The surface covered by the binder combined a short stretch of helix, neighbouring strands and loops near the N-terminus. Valine and isoleucine side chains gave it a nonpolar patch, with threonines and acidic residues close by. It belonged to a DUF3247 domain-containing protein from Rhodanobacteraceae, and the binder was a 125-residue nanobody.

Target sequence, possibly one domain of the protein: MSKQAPRICTTDADVGRLETLISQLPAHGRVVLSLRNGTTYTGVVKVRASTQVFRDPQGEEGINAVITLESPAAPHGAWNLWLDQVEHVEHLDSGLGGEN

Starting nanobody, numbered sequentially rather than by an antibody scheme: QVQLVESGGGSVQAGGSLRLSCAASGSTSSIKAMGWFRQAPGKEREGVAALYIKYGIEYYADSVKGRFTVSLDNAKNTVYLQMNSLKPEDTALYYCAAITSKLIRLGNPKYYDYWGQGTQVTVSA

Predicted starting complex, target first:
Amino acid sequence: MSKQAPRICTTDADVGRLETLISQLPAHGRVVLSLRNGTTYTGVVKVRASTQVFRDPQGEEGINAVITLESPAAPHGAWNLWLDQVEHVEHLDSGLGGEN
Amino acid sequence: QVQLVESGGGSVQAGGSLRLSCAASGSTSSIKAMGWFRQAPGKEREGVAALYIKYGIEYYADSVKGRFTVSLDNAKNTVYLQMNSLKPEDTALYYCAAITSKLIRLGNPKYYDYWGQGTQVTVSA
């Protein structure tokens, strides 16, 4: 059975943006993800995402990616977020080295 | 201004393997994706497998997943379709196609703007 997504990307620009976001989301990174609808999620990247082929609700095939973000708070849960909806990534660990 | 030439078709018994090749020439730097489609008599042309070249993203129809593999030899501008565990229902005319336009939908023939002449694959029981 084909994997399904609520939306798909079909242009170099949109797929390139997914790849850029994936590069900003290494496994175990602590991040704040800001979605296009204004919602934010703070957590730890569980695994590195990858782009894959999905079908949208109209049966059309395209490209998207899912990121799994683990909640730091109890009860510890996880969010599965579609990267096409992520507008901005903020890294919470970028200052931990203290050398910038 | 892209030319596509398929080869490697033929007849095999069920369970056999074939490898198709598609050599691209002309303005090959404009190619964003290459794919394989097939059409059996009385059926619509359907997507089989495709490759989004820049990002290495692969598409496979559900009916061929695990049996067929698409790959690219970038130096030769040649895409391959390795077909294993062939079944009679895989019998069809197989076409190579390329996307050079802005919209990339790997499994949809509507979005492919260059096409080869086709190579026949026949799988007998």

The nanobody's CDR2 loop lay across the helix and strands, while CDR3 met target Thr10, Glu60 and Glu61. All structures and outcomes here were computed, and no affinity was measured. Each mutant was made from and compared with the template, meaning the best design up to that point.

## Mutant 1: p.Tyr52Phe

Tyr52 in CDR2 rested against target Val15 and Ile63 and hydrogen-bonded to target Asp12. Removing its hydroxyl left computed binding about level, and the template was kept. Phe52 preserved both nonpolar contacts but lost the hydrogen bond, while binder Lys54 gained a salt bridge to Asp12. Either the ring mattered more than the hydroxyl, or the new bridge made up the loss.

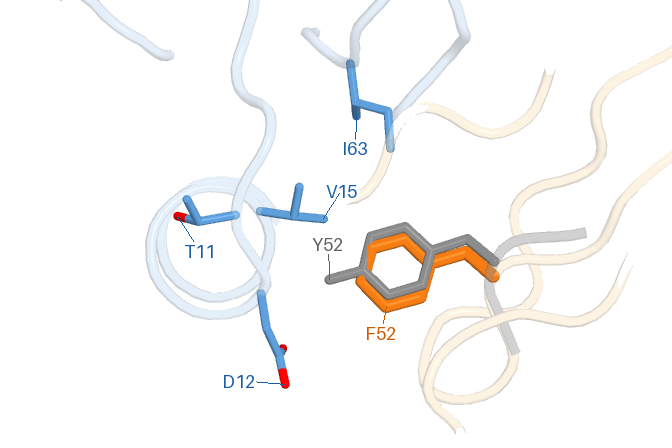
The p.Tyr52Phe site, with the old side chain gray, the new one orange, and target Thr11, Asp12, Val15 and Ile63 blue. Here and below, any dashes link polar atoms that lie close in one sampled model; only those that persist from model to model count as bonds in the text.

## Mutant 2: p.Ile57Met

Methionine replaced Ile57, a CDR2 residue in contact with target Thr51 and Ile63. Predicted affinity was far lower, and the complex could not be modelled reliably. Since both side chains are nonpolar, the compact, branched shape of isoleucine probably offered a fit that flexible methionine could not.

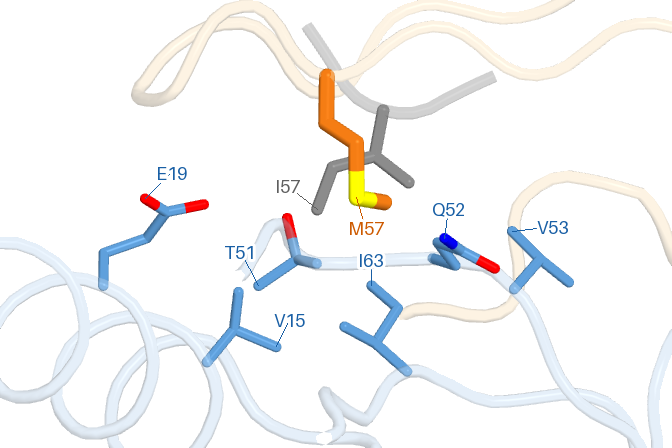
The p.Ile57Met site with target Thr51, Val53 and Ile63.

## Mutant 3: p.Asn108Gln

Asn108 in CDR3 only grazed target Glu61, and this mutation lengthened it by one methylene. The mutant was predicted to bind about as well as the template and was not adopted. Gln108 brushed target Arg55 and Glu61, apparently too lightly to matter.

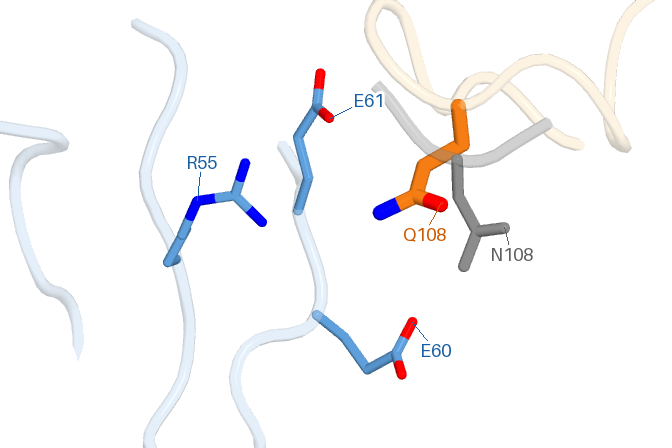
Target Arg55, Glu60 and Glu61 around p.Asn108Gln.

## Mutant 4: p.Tyr52Arg

Arginine took the place of the CDR2 tyrosine that touched target Val15 and Ile63 and bonded to Asp12. Computed binding went down sharply, leaving no trustworthy arrangement of the two proteins. Although an acidic residue lay nearby, a charged, flexible chain was probably a poor substitute for a ring over nonpolar surface.

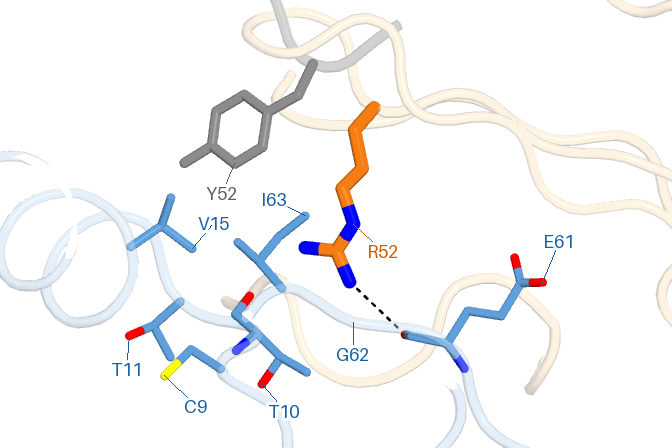
A view of p.Tyr52Arg with target Thr10, Val15, Glu61 and Ile63.

## Mutant 5: p.Gly107Arg

Gly107 in CDR3, whose backbone hydrogen-bonded to target Glu61, was changed to arginine. The result was expected to be a weaker binder. Arg107 lay against Glu61 and formed a salt bridge with it, but also approached target Arg55. Repulsion between the positive charges, or the loss of glycine's backbone freedom, may have outweighed the new bridge.

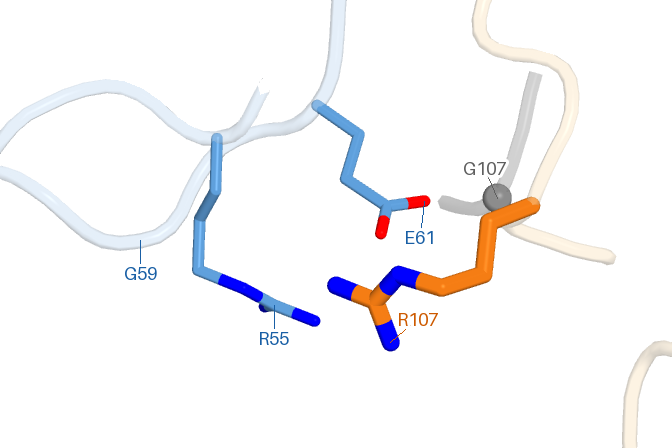
The p.Gly107Arg site with target Arg55, Gly59 and Glu61.

## Mutant 6: p.Tyr55His

Tyr55 in CDR2 covered Val15, Gly16 and Glu19 on the target helix. With histidine there, predicted affinity was lower. His55 still reached Val15 and Glu19 but no longer Gly16, and a new salt bridge from binder Lys54 to target Asp12 did not rescue the mutant. A helical glycine leaves a shallow, flat spot, which the smaller, more polar ring probably covered less well.

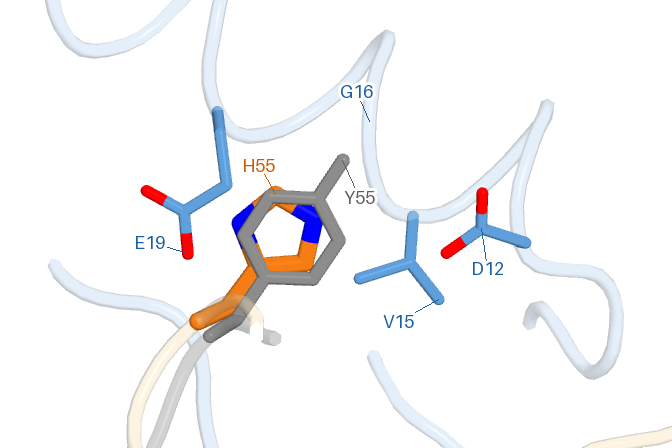
Target Asp12, Val15, Gly16 and Glu19 beside p.Tyr55His.

## Mutant 7: p.Glu58Leu

Leucine replaced Glu58, a CDR2 residue in only marginal contact with target Val53. The mutant was predicted to bind worse. Leu58 made the same faint contact, so the interface offered no clear explanation.

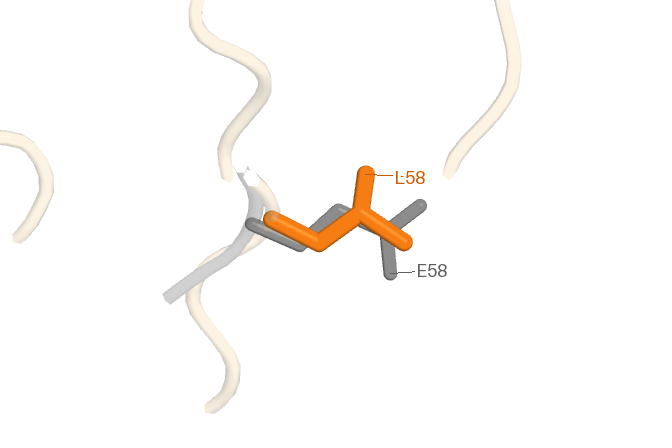
The p.Glu58Leu site, with no target residue near enough to be drawn.

## Mutant 8: p.Tyr55Thr

The binder ring lying over target Val15, Gly16 and Glu19 was exchanged for threonine. Computed binding went down, and the mutant's placement was too uncertain to assign contacts. Threonine retained a hydroxyl but presumably lacked the breadth to cover the helix.

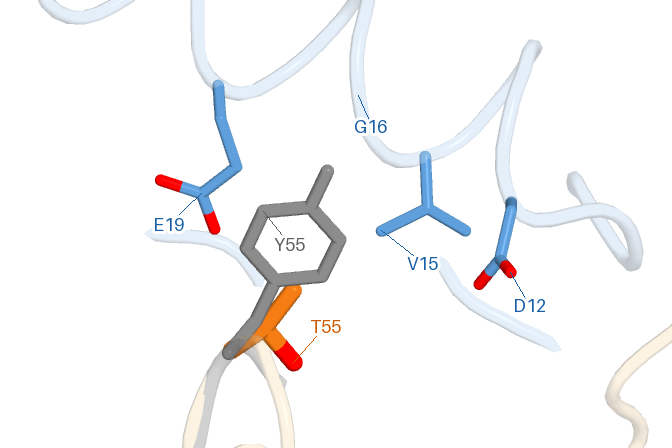
The p.Tyr55Thr mutant laid onto the template's pose, with target Val15, Gly16 and Glu19.

## Mutant 9: p.Tyr55Met

Methionine, long and unbranched, was substituted for binder Tyr55 at the same patch of target Val15, Gly16 and Glu19. This design was expected to be a much weaker binder, and no dependable model of its complex emerged. Length and nonpolar character were apparently no replacement for a rigid, flat face.

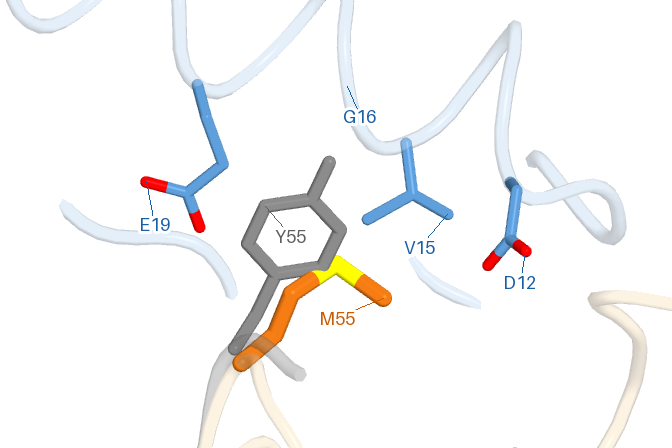
The p.Tyr55Met mutant superimposed on the template's pose, beside target Val15, Gly16 and Glu19.

## Mutant 10: p.Asn108Gly

This mutation removed the side chain of binder Asn108, which skimmed target Glu61. Predicted affinity was essentially unchanged, and the template stood. Gly108 remained at the fringe of Glu61, while binder Leu103 gained contact with target Thr10 and binder Tyr111 hydrogen-bonded to target Glu60. As both lengthening and removal were tolerated, the side chain seemed to contribute little in this template.

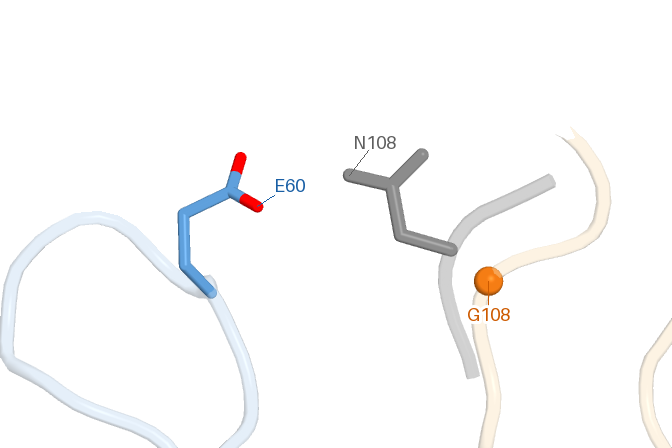
The p.Asn108Gly site with target Glu60.

## Mutant 11: p.Tyr55Val

Valine put a short, branched hydrocarbon where binder Tyr55 had met target Val15, Gly16 and Glu19. The nanobody was predicted to bind worse and could not be placed with confidence. Like the similarly shaped threonine, valine was probably too small to span the patch.

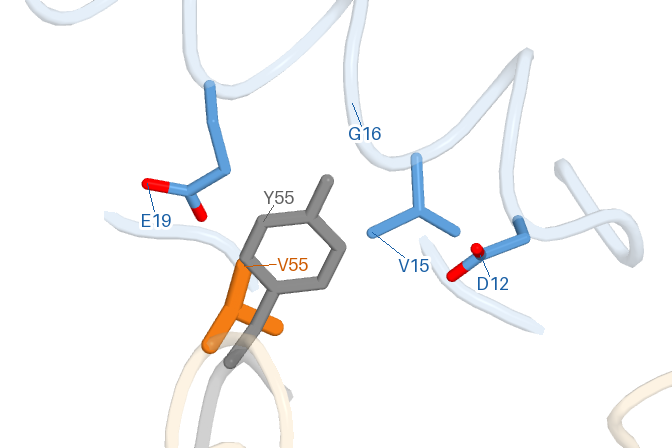
A view of p.Tyr55Val with target Val15, Gly16 and Glu19.

## Mutant 12: p.Tyr55Phe

Binder Tyr55, lying on target Val15, Gly16 and Glu19, next lost its hydroxyl. Computed binding went up, and this mutant became the template. Phe55 kept those contacts, and binder Ile104 now settled against target Thr10. Together with the other substitutions here, this suggested that the helix favored a six-membered aromatic ring, and that the hydroxyl, lacking a hydrogen bond to the target, had been a burden.

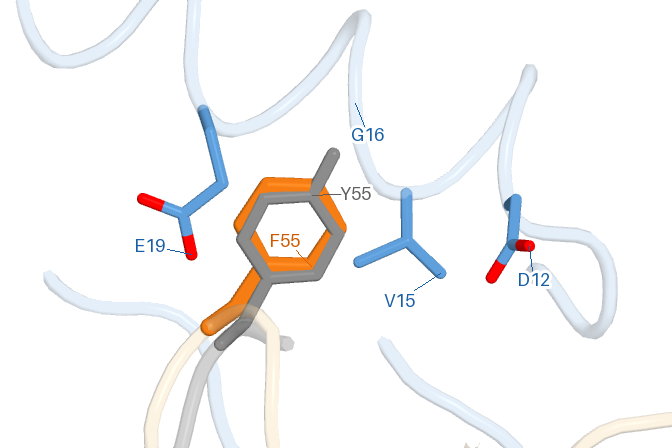
Target Asp12, Val15, Gly16 and Glu19 around p.Tyr55Phe.

## Mutant 13: p.Tyr52Trp

In the template carrying Phe55, tryptophan replaced binder Tyr52, the partner of target Asp12, Val15 and Ile63. Predicted affinity was higher, and the mutation was carried forward. Trp52 maintained the nonpolar contacts and a hydrogen bond to Asp12, and extended to target Thr10 and Thr11.

Elsewhere, binder Phe55 reached target Asp12 and binder Lys102 reached target Thr11, although binder Ile104 lost its packing against Thr10. The indole probably helped by covering more surface while still offering a hydrogen-bond donor.

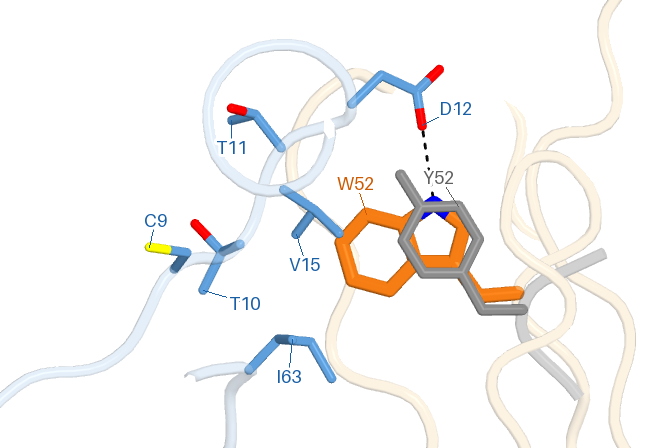
The p.Tyr52Trp site with target Thr10, Thr11, Asp12, Val15 and Ile63.

## Mutant 14: p.Ile104Phe

Ile104 in CDR3 was joined to target Thr10 by a hydrogen bond between their backbones. On its replacement with phenylalanine, computed binding went down steeply. No reliable complex was obtained, so the cause remained uncertain. A backbone bond still depends on the side chain fitting its surroundings, and the bulkier ring may have displaced the loop.

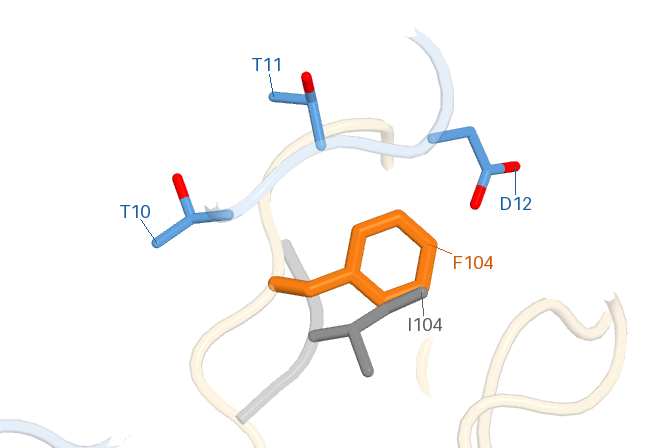
Target Thr10, Thr11 and Asp12 beside p.Ile104Phe.

## Mutant 15: p.Arg105Tyr

Tyrosine replaced Arg105 in CDR3, which lay against target Thr10 and Glu60, formed a salt bridge with Glu60 and hydrogen-bonded to the backbone of target Glu61. The mutant was expected to be a stronger binder and became the template, retaining Trp52 and Phe55.

Tyr105 gave up both polar interactions but stayed against Thr10 and Glu60 and added target Ile8. New hydrogen bonds linked binder Asn108 to target Glu60 and binder Asp62 to the backbone of target Ser2. Binder Ile57 left target Thr51, and binder Gly107 lost its bond to Glu61. Exposed salt bridges compete with water and often yield little, so broader nonpolar contact may have been worth more, especially as Glu60 found another partner.

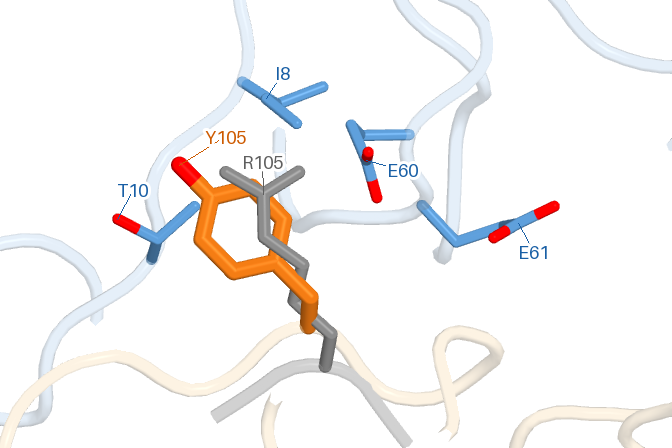
A view of p.Arg105Tyr with target Ile8, Thr10, Glu60 and Glu61.

## Mutant 16: p.Trp52Leu

Binder Trp52 spanned target Thr10, Thr11, Val15 and Ile63 and hydrogen-bonded to Asp12. With leucine in its place, predicted affinity was lower. Leu52 touched only Val15 and Ile63. Target Asp12 also lost a salt bridge with binder Lys32 and contact with binder Lys54, and binder Asp62 lost its bond to the backbone of target Met1, though binder Ile57 regained target Thr51. An aromatic ring seemed to fill this site and support its neighbours better than an aliphatic chain.

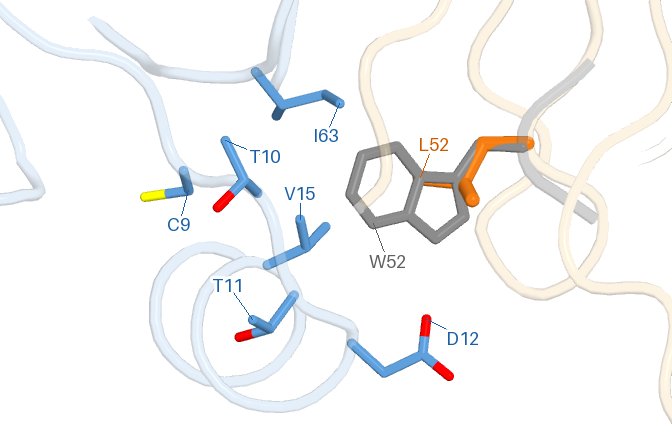
The p.Trp52Leu site with target Thr10, Thr11, Asp12, Val15 and Ile63.

## Mutant 17: p.Trp52Tyr

The original tyrosine was restored where binder Trp52 met target Thr10, Thr11, Asp12, Val15 and Ile63. Computed binding scarcely moved, and the template kept tryptophan. Tyr52 contacted Val15 and Ile63 and hydrogen-bonded to both the side chain and backbone of Asp12, which binder Lys54 and Phe55 no longer lay against. The extra bond may have offset the smaller ring, and tryptophan's earlier advantage was not evident with binder Tyr105 present.

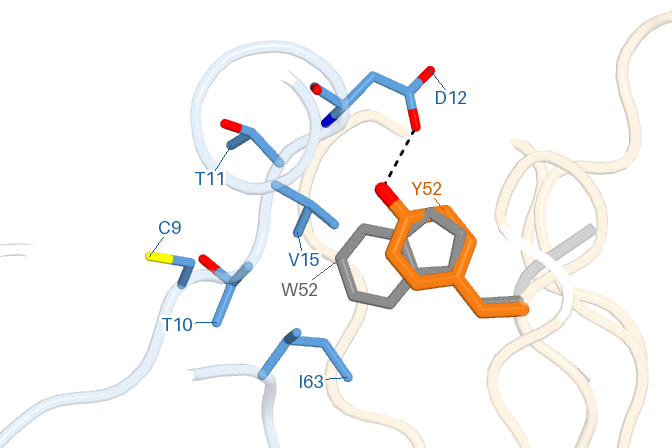
Target Thr10, Asp12, Val15 and Ile63 around p.Trp52Tyr.

## Mutant 18: p.Tyr59Trp

Tyr59 in CDR2, resting on target Val53 and Glu61, was enlarged to tryptophan. The mutant was predicted to bind about equally well and was not retained. Trp59 touched the same residues, while binder Asp62 lost its hydrogen bond to the backbone of target Met1. The larger ring apparently found no useful additional surface.

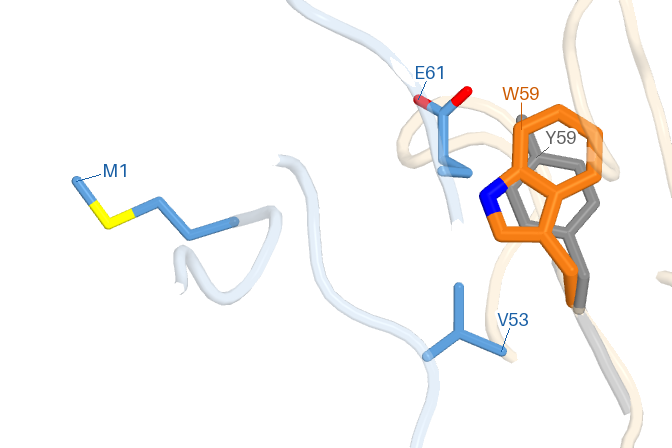
The p.Tyr59Trp site with target Met1, Val53 and Glu61.

## The final design and the target's preferences

The best design overall was p.Tyr52Trp/p.Tyr55Phe/p.Arg105Tyr. Its predicted affinity was far higher than that of the starting nanobody, and its interface was modelled with confidence.

Final sequence: QVQLVESGGGSVQAGGSLRLSCAASGSTSSIKAMGWFRQAPGKEREGVAALWIKFGIEYYADSVKGRFTVSLDNAKNTVYLQMNSLKPEDTALYYCAAITSKLIYLGNPKYYDYWGQGTQVTVSA

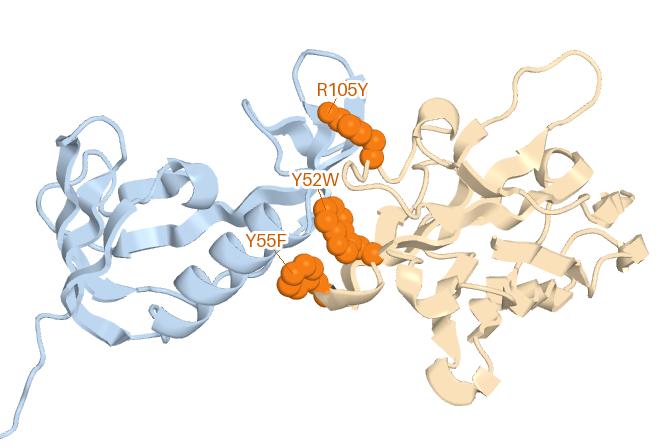
The whole final complex, with the target pale blue, the binder pale orange and the side chains of p.Tyr52Trp/p.Tyr55Phe/p.Arg105Tyr as orange spheres.

The predictions favored aromatic side chains at three binder positions. Position 52 called for a ring over target Val15 and Ile63, with tryptophan or tyrosine also able to bond to Asp12. Position 55 did best with phenylalanine across target Val15, Gly16 and Glu19. Position 105 preferred tyrosine, against target Ile8, Thr10 and Glu60, to a salt-bridging arginine.

Around these, the predictions favored keeping binder Ile57 on target Ile63 and binder Ile104 in its backbone pairing with target Thr10, along with binder Glu58 and Gly107, although each was tested against only one alternative. Binder position 59 accepted tyrosine or tryptophan. Position 108 was tolerant too, but was varied only before it acquired its bond to target Glu60.

The changes to avoid were non-aromatic residues at 52 or 55, histidine at 55, methionine at 57, leucine at 58 and phenylalanine at 104. Despite the target's acidic residues, introducing arginine at 52 or 107 lowered computed binding, suggesting that this surface rewarded well-fitted rings more than added positive charge.